The target is a Rhodobacterales protein containing a lysozyme inhibitor LprI-like N-terminal domain, and the sequence used here may be just one domain of it.

Target sequence: MKSIAFAILAACAPLTATAQELVFSPRATESCLGSGADFRSCIGLSAEACVEDNGYATVVLSGCYGRELDWWDDRLNASYGFAIRYAKQADIDNASFAPSQEEALREMQRAWISFRDAKCAYARSHWGGGTGAGPAGVECLMRETAEQTWYIESMVTPG

Starting design, an 83-residue minibinder: SEKRRELMKEFFRLAFLIEKSLSEYKEAKEALEEEGGEEAKEAAEEAKEEFKKYFNEFAEVLKQLPDDKGAKEYLKDLEEAFN

Structure prediction before any mutation:
Amino acid sequence: MKSIAFAILAACAPLTATAQELVFSPRATESCLGSGADFRSCIGLSAEACVEDNGYATVVLSGCYGRELDWWDDRLNASYGFAIRYAKQADIDNASFAPSQEEALREMQRAWISFRDAKCAYARSHWGGGTGAGPAGVECLMRETAEQTWYIESMVTPG
Amino acid sequence: SEKRRELMKEFFRLAFLIEKSLSEYKEAKEALEEEGGEEAKEAAEEAKEEFKKYFNEFAEVLKQLPDDKGAKEYLKDLEEAFN
Repeated sequence: MKSIAFAILAACAPLTATAQELVFSPRATESCLGSGADFRSCIGLSAEACVEDNGYATVVLSGCYGRELDWWDDRLNASYGFAIRYAKQADIDNASFAPSQEEALREMQRAWISFRDAKCAYARSHWGGGTGAGPAGVECLMRETAEQTWYIESMVTPG
Repeated sequence: SEKRRELMKEFFRLAFLIEKSLSEYKEAKEALEEEGGEEAKEAAEEAKEEFKKYFNEFAEVLKQLPDDKGAKEYLKDLEEAFN
């Protein structure tokens, strides 16, 4: 059993209640991606299942989208690591006039981080300081991270 | 081609699962060294078996793709990190 078992109860109780973790599983996203479905149609499915399992509340929304964000961040890091290795090999193979693929990849990722942060700050600003600002920001980060994962995986071509 | 696209989907799915299982194996080994016990030992063995499973599947996908030095170097690095 590789899963970290999380048992979650929505905590509306007083401070003496046992701290509960969200019931979260990436299975909906993993199953969708493995099914041959369009990659982008799979984004958000685990967060949505998490909200359904834990109840609709501001803290649950932020937590559930945060957990799928963590999953996409892990996947992005893996895809980025492979893309870097591929880029290094490509630079060796094409070391003549062409600009470095590795440098372009690293520069693109740095710019993407800045863009993501700005875009999601803009998304949060639409709530005017309301309680929905947190979840909106986290969902924006999750979707942007998933989209970047899609882009990097699409750009890497073996051979 | 659409078949190449399908192989690339499998490629990235497996690469992620390999990295995840390798990370879990390293964590389980560390826990075994610090705490010991049957629970830590079982976790390390499960992660090790999962890594081997996904590594073998990944190698099969690579046989169906054009020769790729980057992918070959990635496999080599994974074997070294596992040991």

The site runs along a helical stretch of the target from W71 to Q89 and takes in its C-terminal end, from I152 to G159. The starting binder meets it with helix 1, helix 3 and the loop leading into helix 3. All structures and outcomes here are computed predictions, and none comes from an experiment. Each mutant of the binder is made from the running best, initially the starting design, and compared with it.

## Mutant 1: position 20

K to L at position 20 replaces a helix 1 lysine that only grazes the target's E30. Predicted binding is unchanged. The leucine finds no lasting partner, so the extra hydrophobic surface probably goes unused.

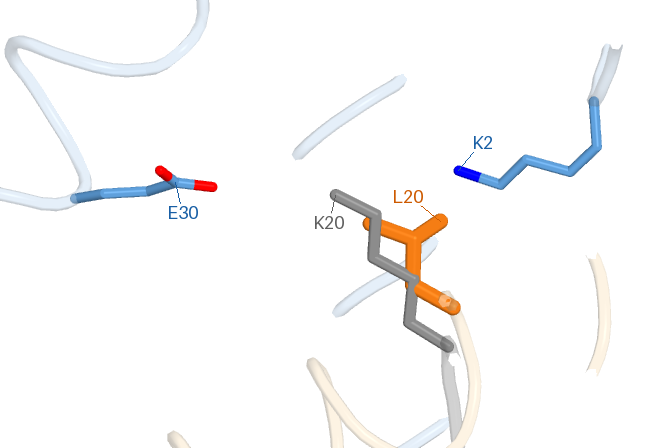
K to L at position 20 near target K2 and E30, with the old side chain gray, the new one orange and target residues blue. Dashes in these pictures mark polar contacts in a single prediction; the text counts only contacts that most of the models share.

## Mutant 2: position 12

F to L at position 12 removes a helix 1 ring that lies against the target's S79, F82, E153 and V156. Predicted binding is reduced. The mutant cannot be placed on the target with confidence, but a reasonable guess is that leucine is too small to bridge the helix and the C-terminal end.

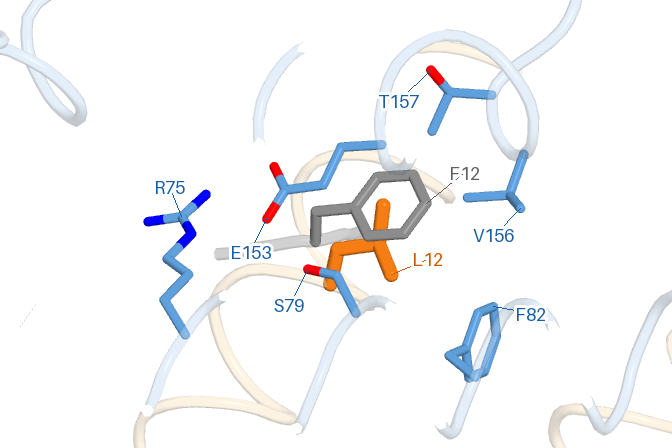
F to L at position 12, among target R75, S79, F82, E153, V156 and T157.

## Mutant 3: position 46

E to D at position 46 shortens a helix 2 acid that has no regular contact with the target. Predicted binding stays level. The aspartate keeps the charge and likewise sits outside the interface.

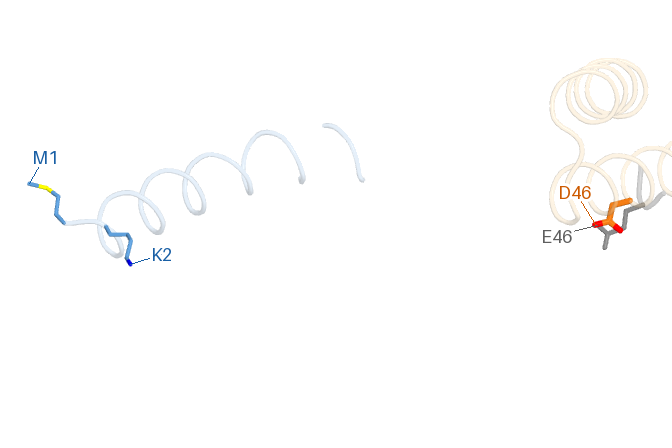
E to D at position 46, with target M1 and K2.

## Mutant 4: positions 11 and 50

F to Y at position 11 comes with E to A at position 50. The helix 1 phenylalanine rests on the target's F82, while the helix 2 glutamate is off the interface. The pair leaves predicted binding unchanged. Tyrosine keeps the ring contact, apparently gaining little from its hydroxyl, and the alanine does not engage the target.

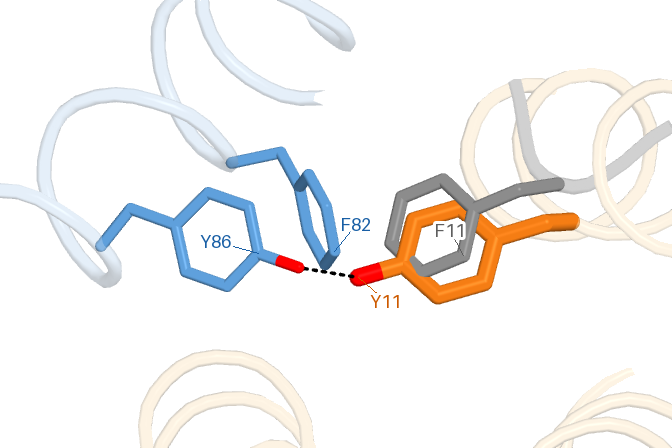
F to Y at position 11, beside target F82 and Y86.

## Mutant 5: positions 70 and 74

Helix 3 receives G to P at position 70 and Y to F at position 74. The glycine brushes the target's F82 and Q89, and the tyrosine lies on its F82 and R85. Predicted binding is greatly improved, and this becomes the running best.

The proline settles against target R85, Y86 and Q89, while the phenylalanine keeps the tyrosine's partners. The binder shifts: its F11 reaches target Y86 and P158, its A15 meets F82, and its F12 leaves S79 and F82. Proline plausibly adds packing surface and stiffens the start of the helix, but the two mutations arrive together and neither can take the credit alone.

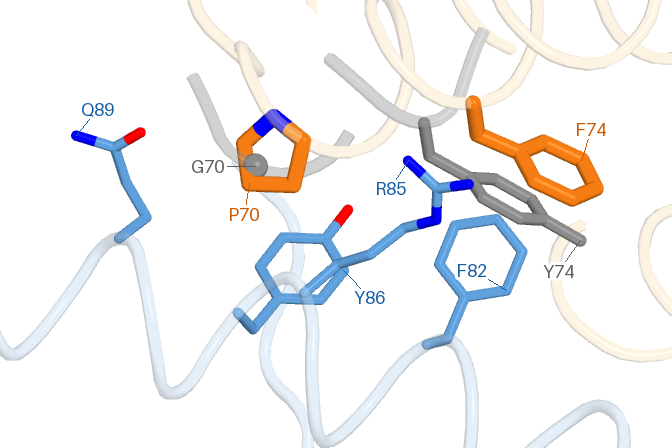
G to P at position 70 and Y to F at position 74, with target F82, R85, Y86 and Q89.

## Mutant 6: position 67

D to G at position 67 removes a loop side chain with no steady partner on the target. There is no real change in predicted binding. Glycine makes no contact either, and the loop seems to tolerate the added flexibility.

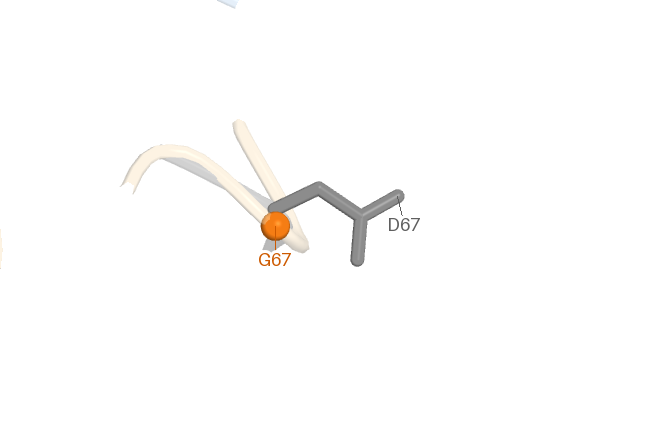
D to G at position 67, with no target residue close enough to draw.

## Mutant 7: position 24

E to Q at position 24 neutralizes a helix 1 residue outside the interface. Predicted binding is unchanged. The glutamine also stays clear, suggesting that this charge matters little.

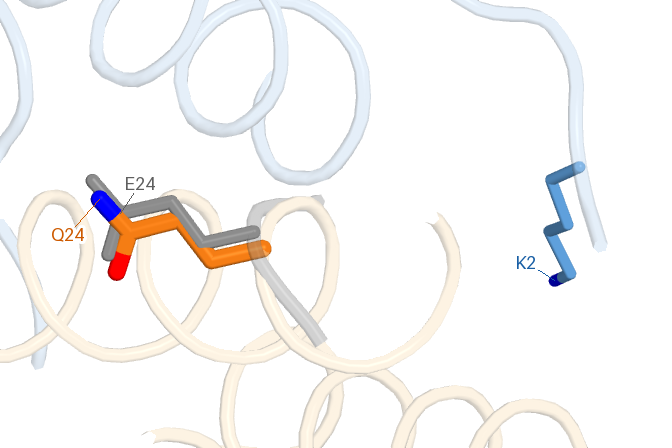
E to Q at position 24, with target K2.

## Mutant 8: positions 4 and 68

This mutant combines R to F at position 4 with D to S at position 68. The helix 1 arginine hydrogen-bonds to the backbone of target P158. The loop aspartate touches that proline and hydrogen-bonds to target Y86 and the backbone of G159. Together the mutations reduce predicted binding.

The phenylalanine merely skims target T157, and the serine P158 and G159. Losing the hydrogen bonds is the likely cost, though it cannot be divided between the two positions.

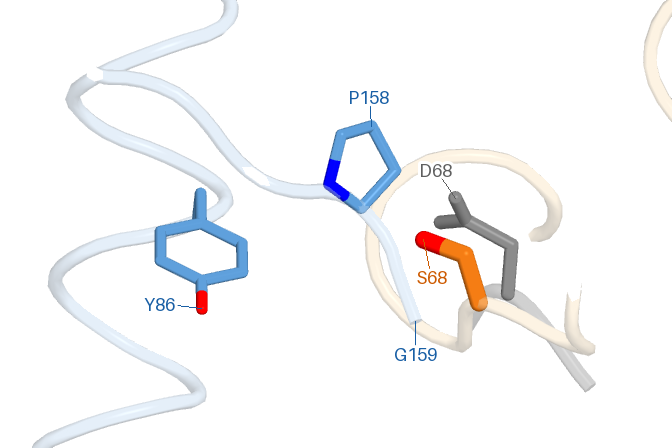
D to S at position 68, near target Y86, P158 and G159.

## Mutant 9: position 74

F to V at position 74 takes away the ring lying on the target's F82 and R85. Predicted binding holds steady, and the running best keeps phenylalanine. Valine reaches both partners, with some rearrangement of the helix 1 contacts, so an aromatic ring appears dispensable here.

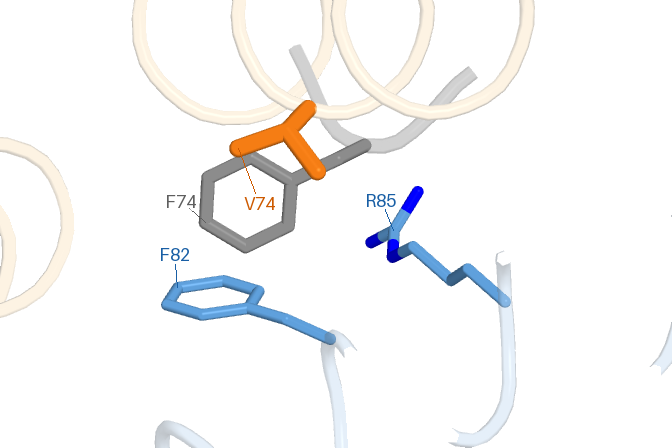
F to V at position 74, against target F82 and R85.

## Mutant 10: positions 68 and 77

D to Y at position 68 is paired with D to E at position 77. The first aspartate hydrogen-bonds to target Y86 and G159, and the second, in helix 3, forms a salt bridge with target R85. Predicted binding is sharply reduced.

Glutamate preserves the bridge. Tyrosine lies on target Y86 and P158 and bonds to the backbone of V156 instead, while the binder moves and its R4 and F11 lose contacts. The bulky tyrosine is the likelier culprit, although it is not tested alone.

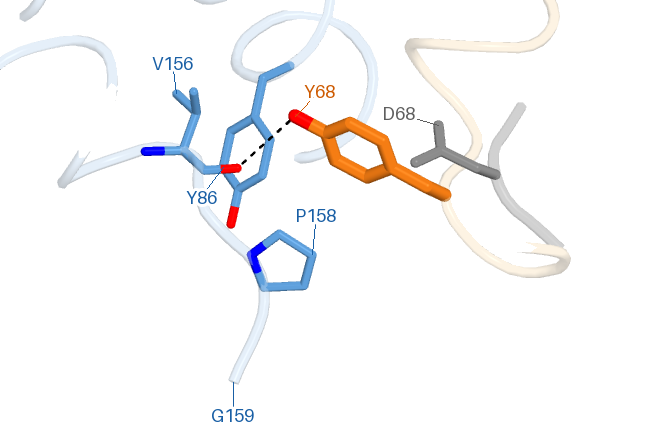
D to Y at position 68, with target Y86, V156, P158 and G159.

## Mutant 11: position 78

L to V at position 78 trims a helix 3 residue that makes no persistent target contact. Predicted binding is improved, and the mutation joins the running best. Valine is also off the interface, and the binder's F58 loses its contact with target F82, so the contacts do not explain the gain.

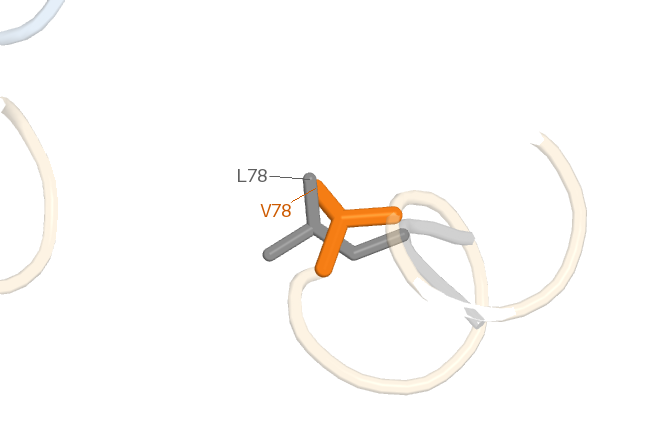
L to V at position 78, with no target residue near enough to show.

## Mutant 12: position 8

M to E at position 8 puts a charge where helix 1 leans on the target's P158. Predicted binding is about the same, and methionine stays. Glutamate still rests on the proline, presumably through the aliphatic part of its side chain.

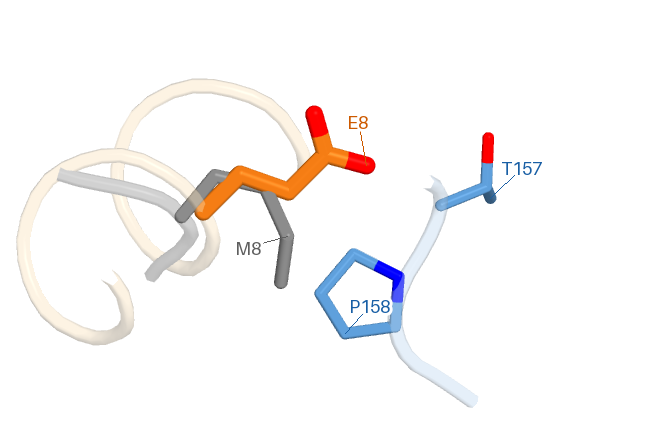
M to E at position 8, beside target T157 and P158.

## Mutant 13: position 77

D to L at position 77 replaces the acid paired with the target's R85. The result is a large reduction in predicted binding. Leucine hardly reaches the arginine, and the binder's P70 comes away from target Q89. The missing salt bridge is the most likely cause, since a nonpolar side chain offers nothing to that positive charge.

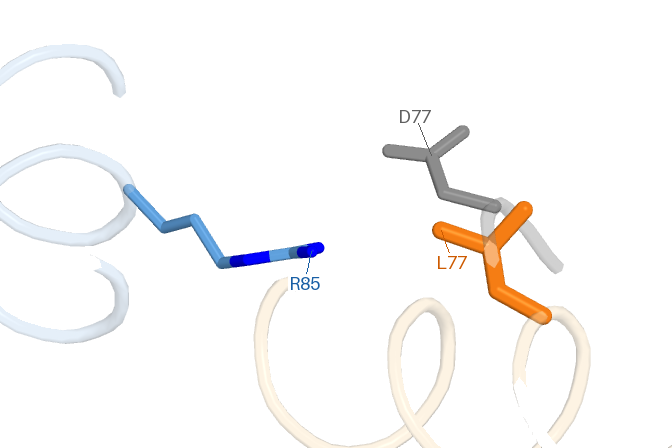
D to L at position 77, next to target R85.

## Mutant 14: position 9

K to E at position 9 reverses a helix 1 charge in glancing contact with the target's L33, G34 and G36. Predicted binding is unchanged, so lysine remains. Glutamate packs against target L33 and forms a salt bridge with R75, but it also approaches the target's E153, and attraction and repulsion may cancel.

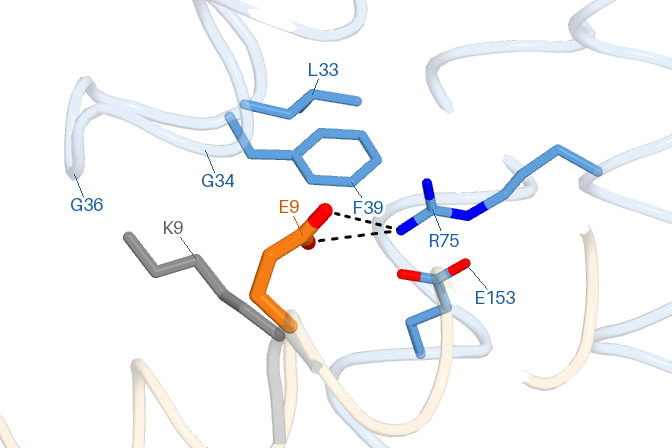
K to E at position 9, among target L33, G34, G36, F39, R75 and E153.

## Mutant 15: position 16

F to E at position 16 exchanges a helix 1 ring covering the target's W71, D74, R75 and A78 for an acid. This reduces predicted binding. Glutamate retains only R75 and A78. It probably suffers both from losing the packing on tryptophan and from bringing a negative charge toward target D74.

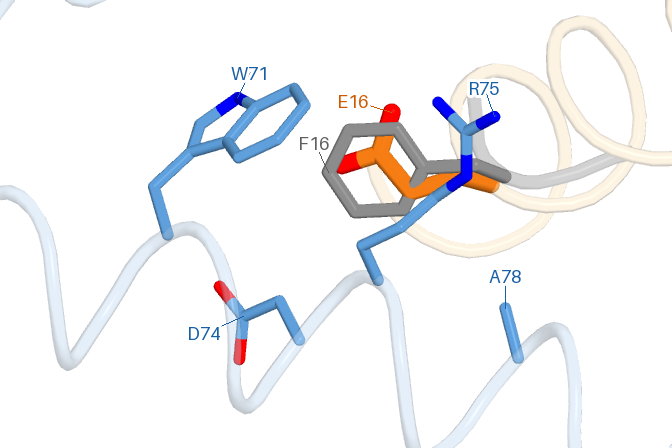
F to E at position 16, with target W71, D74, R75 and A78.

## Mutant 16: position 71

A to S at position 71 adds a hydroxyl where helix 3 lightly touches the target's F82 and Y86. Predicted binding is reduced. Serine gains a hydrogen bond to Y86, but the binder's R4 and D68 lose theirs to the target's C-terminal backbone. The new bond apparently fails to repay that loss.

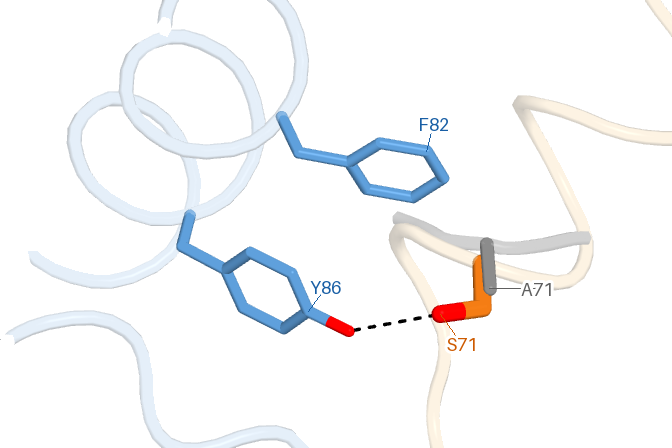
A to S at position 71, beside target F82 and Y86.

## Mutant 17: position 69

K to Y at position 69 replaces a lysine at the start of helix 3 that just reaches the target's Q89. Predicted binding is greatly reduced. Tyrosine contacts target F82, Y86 and P158 and hydrogen-bonds to the backbone of V156. The binder shifts, however, and its F11 and A15 lose contacts on that same patch, suggesting that the new ring competes with helix 1.

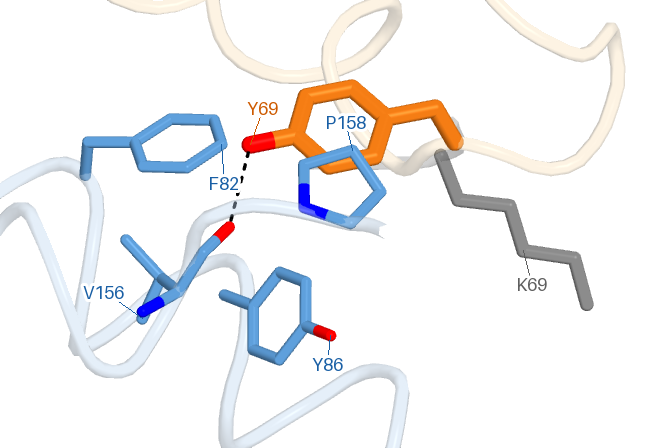
K to Y at position 69, with the old binder laid onto the new pose, near target F82, Y86, V156 and P158.

## Mutant 18: position 65

L to N at position 65 puts a polar residue in place of a loop leucine resting on the target's P158 and G159. Predicted binding is improved, making this the running best.

Asparagine has no lasting target contact, and the binder repositions. Its M8 gains target Y86 and V156 and its F12 regains S79, while its F11 leaves Y86 and P158 and its D68 gives up the bond to G159. Releasing the loop may let helix 1 seat better.

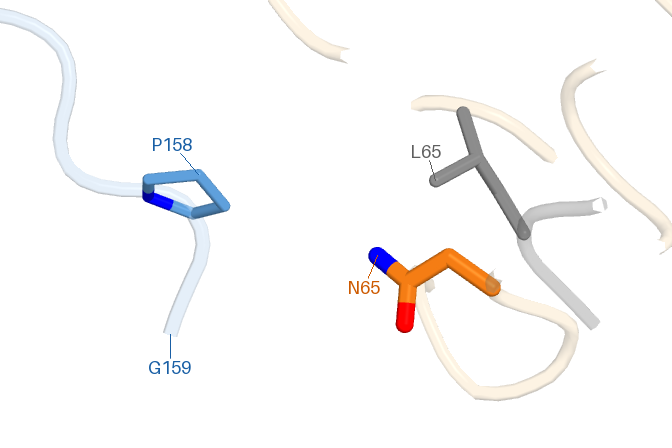
L to N at position 65, with target P158 and G159.

## What the target wants

The best design overall is mutant 18, with predicted binding greatly improved over the start. It carries L to N at position 65, G to P at position 70, Y to F at position 74 and L to V at position 78.

Final sequence: SEKRRELMKEFFRLAFLIEKSLSEYKEAKEALEEEGGEEAKEAAEEAKEEFKKYFNEFAEVLKQNPDDKPAKEFLKDVEEAFN

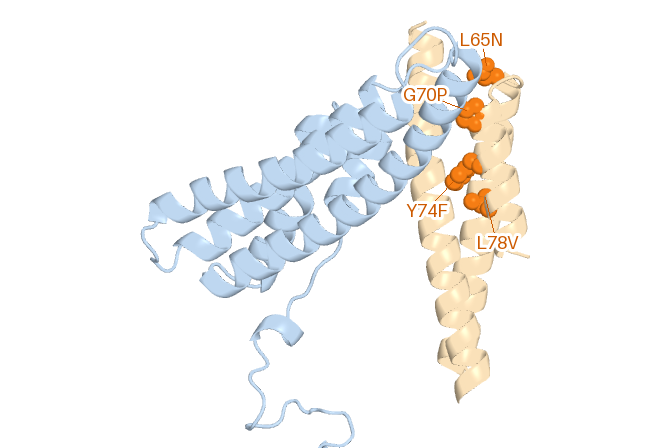
The final complex, with the target pale blue, the binder pale orange and the side chains that differ from the start as orange spheres.

The predictions favor a hydrophobic face gathered around the target's F82, supplied by the binder's F11, F12, A15, F58 and F74, with its F16 extending to target W71. Phenylalanine is preferred over the alternatives tried at positions 12 and 16, whereas position 74 accepts valine, position 11 tyrosine and position 8 glutamate.

Beside that face, they favor an acid at position 77 for target R85 and probably aspartate at position 68 for target Y86. Proline at 70 with phenylalanine at 74 is favored as a pair, and asparagine at 65 and valine at 78 seem to help indirectly.

They argue against an aromatic ring at position 69 and probably 68, a hydroxyl at 71, an acid at 16, and leucine at 12 or 77. In these models, a new contact is worth little if it displaces those the binder already makes.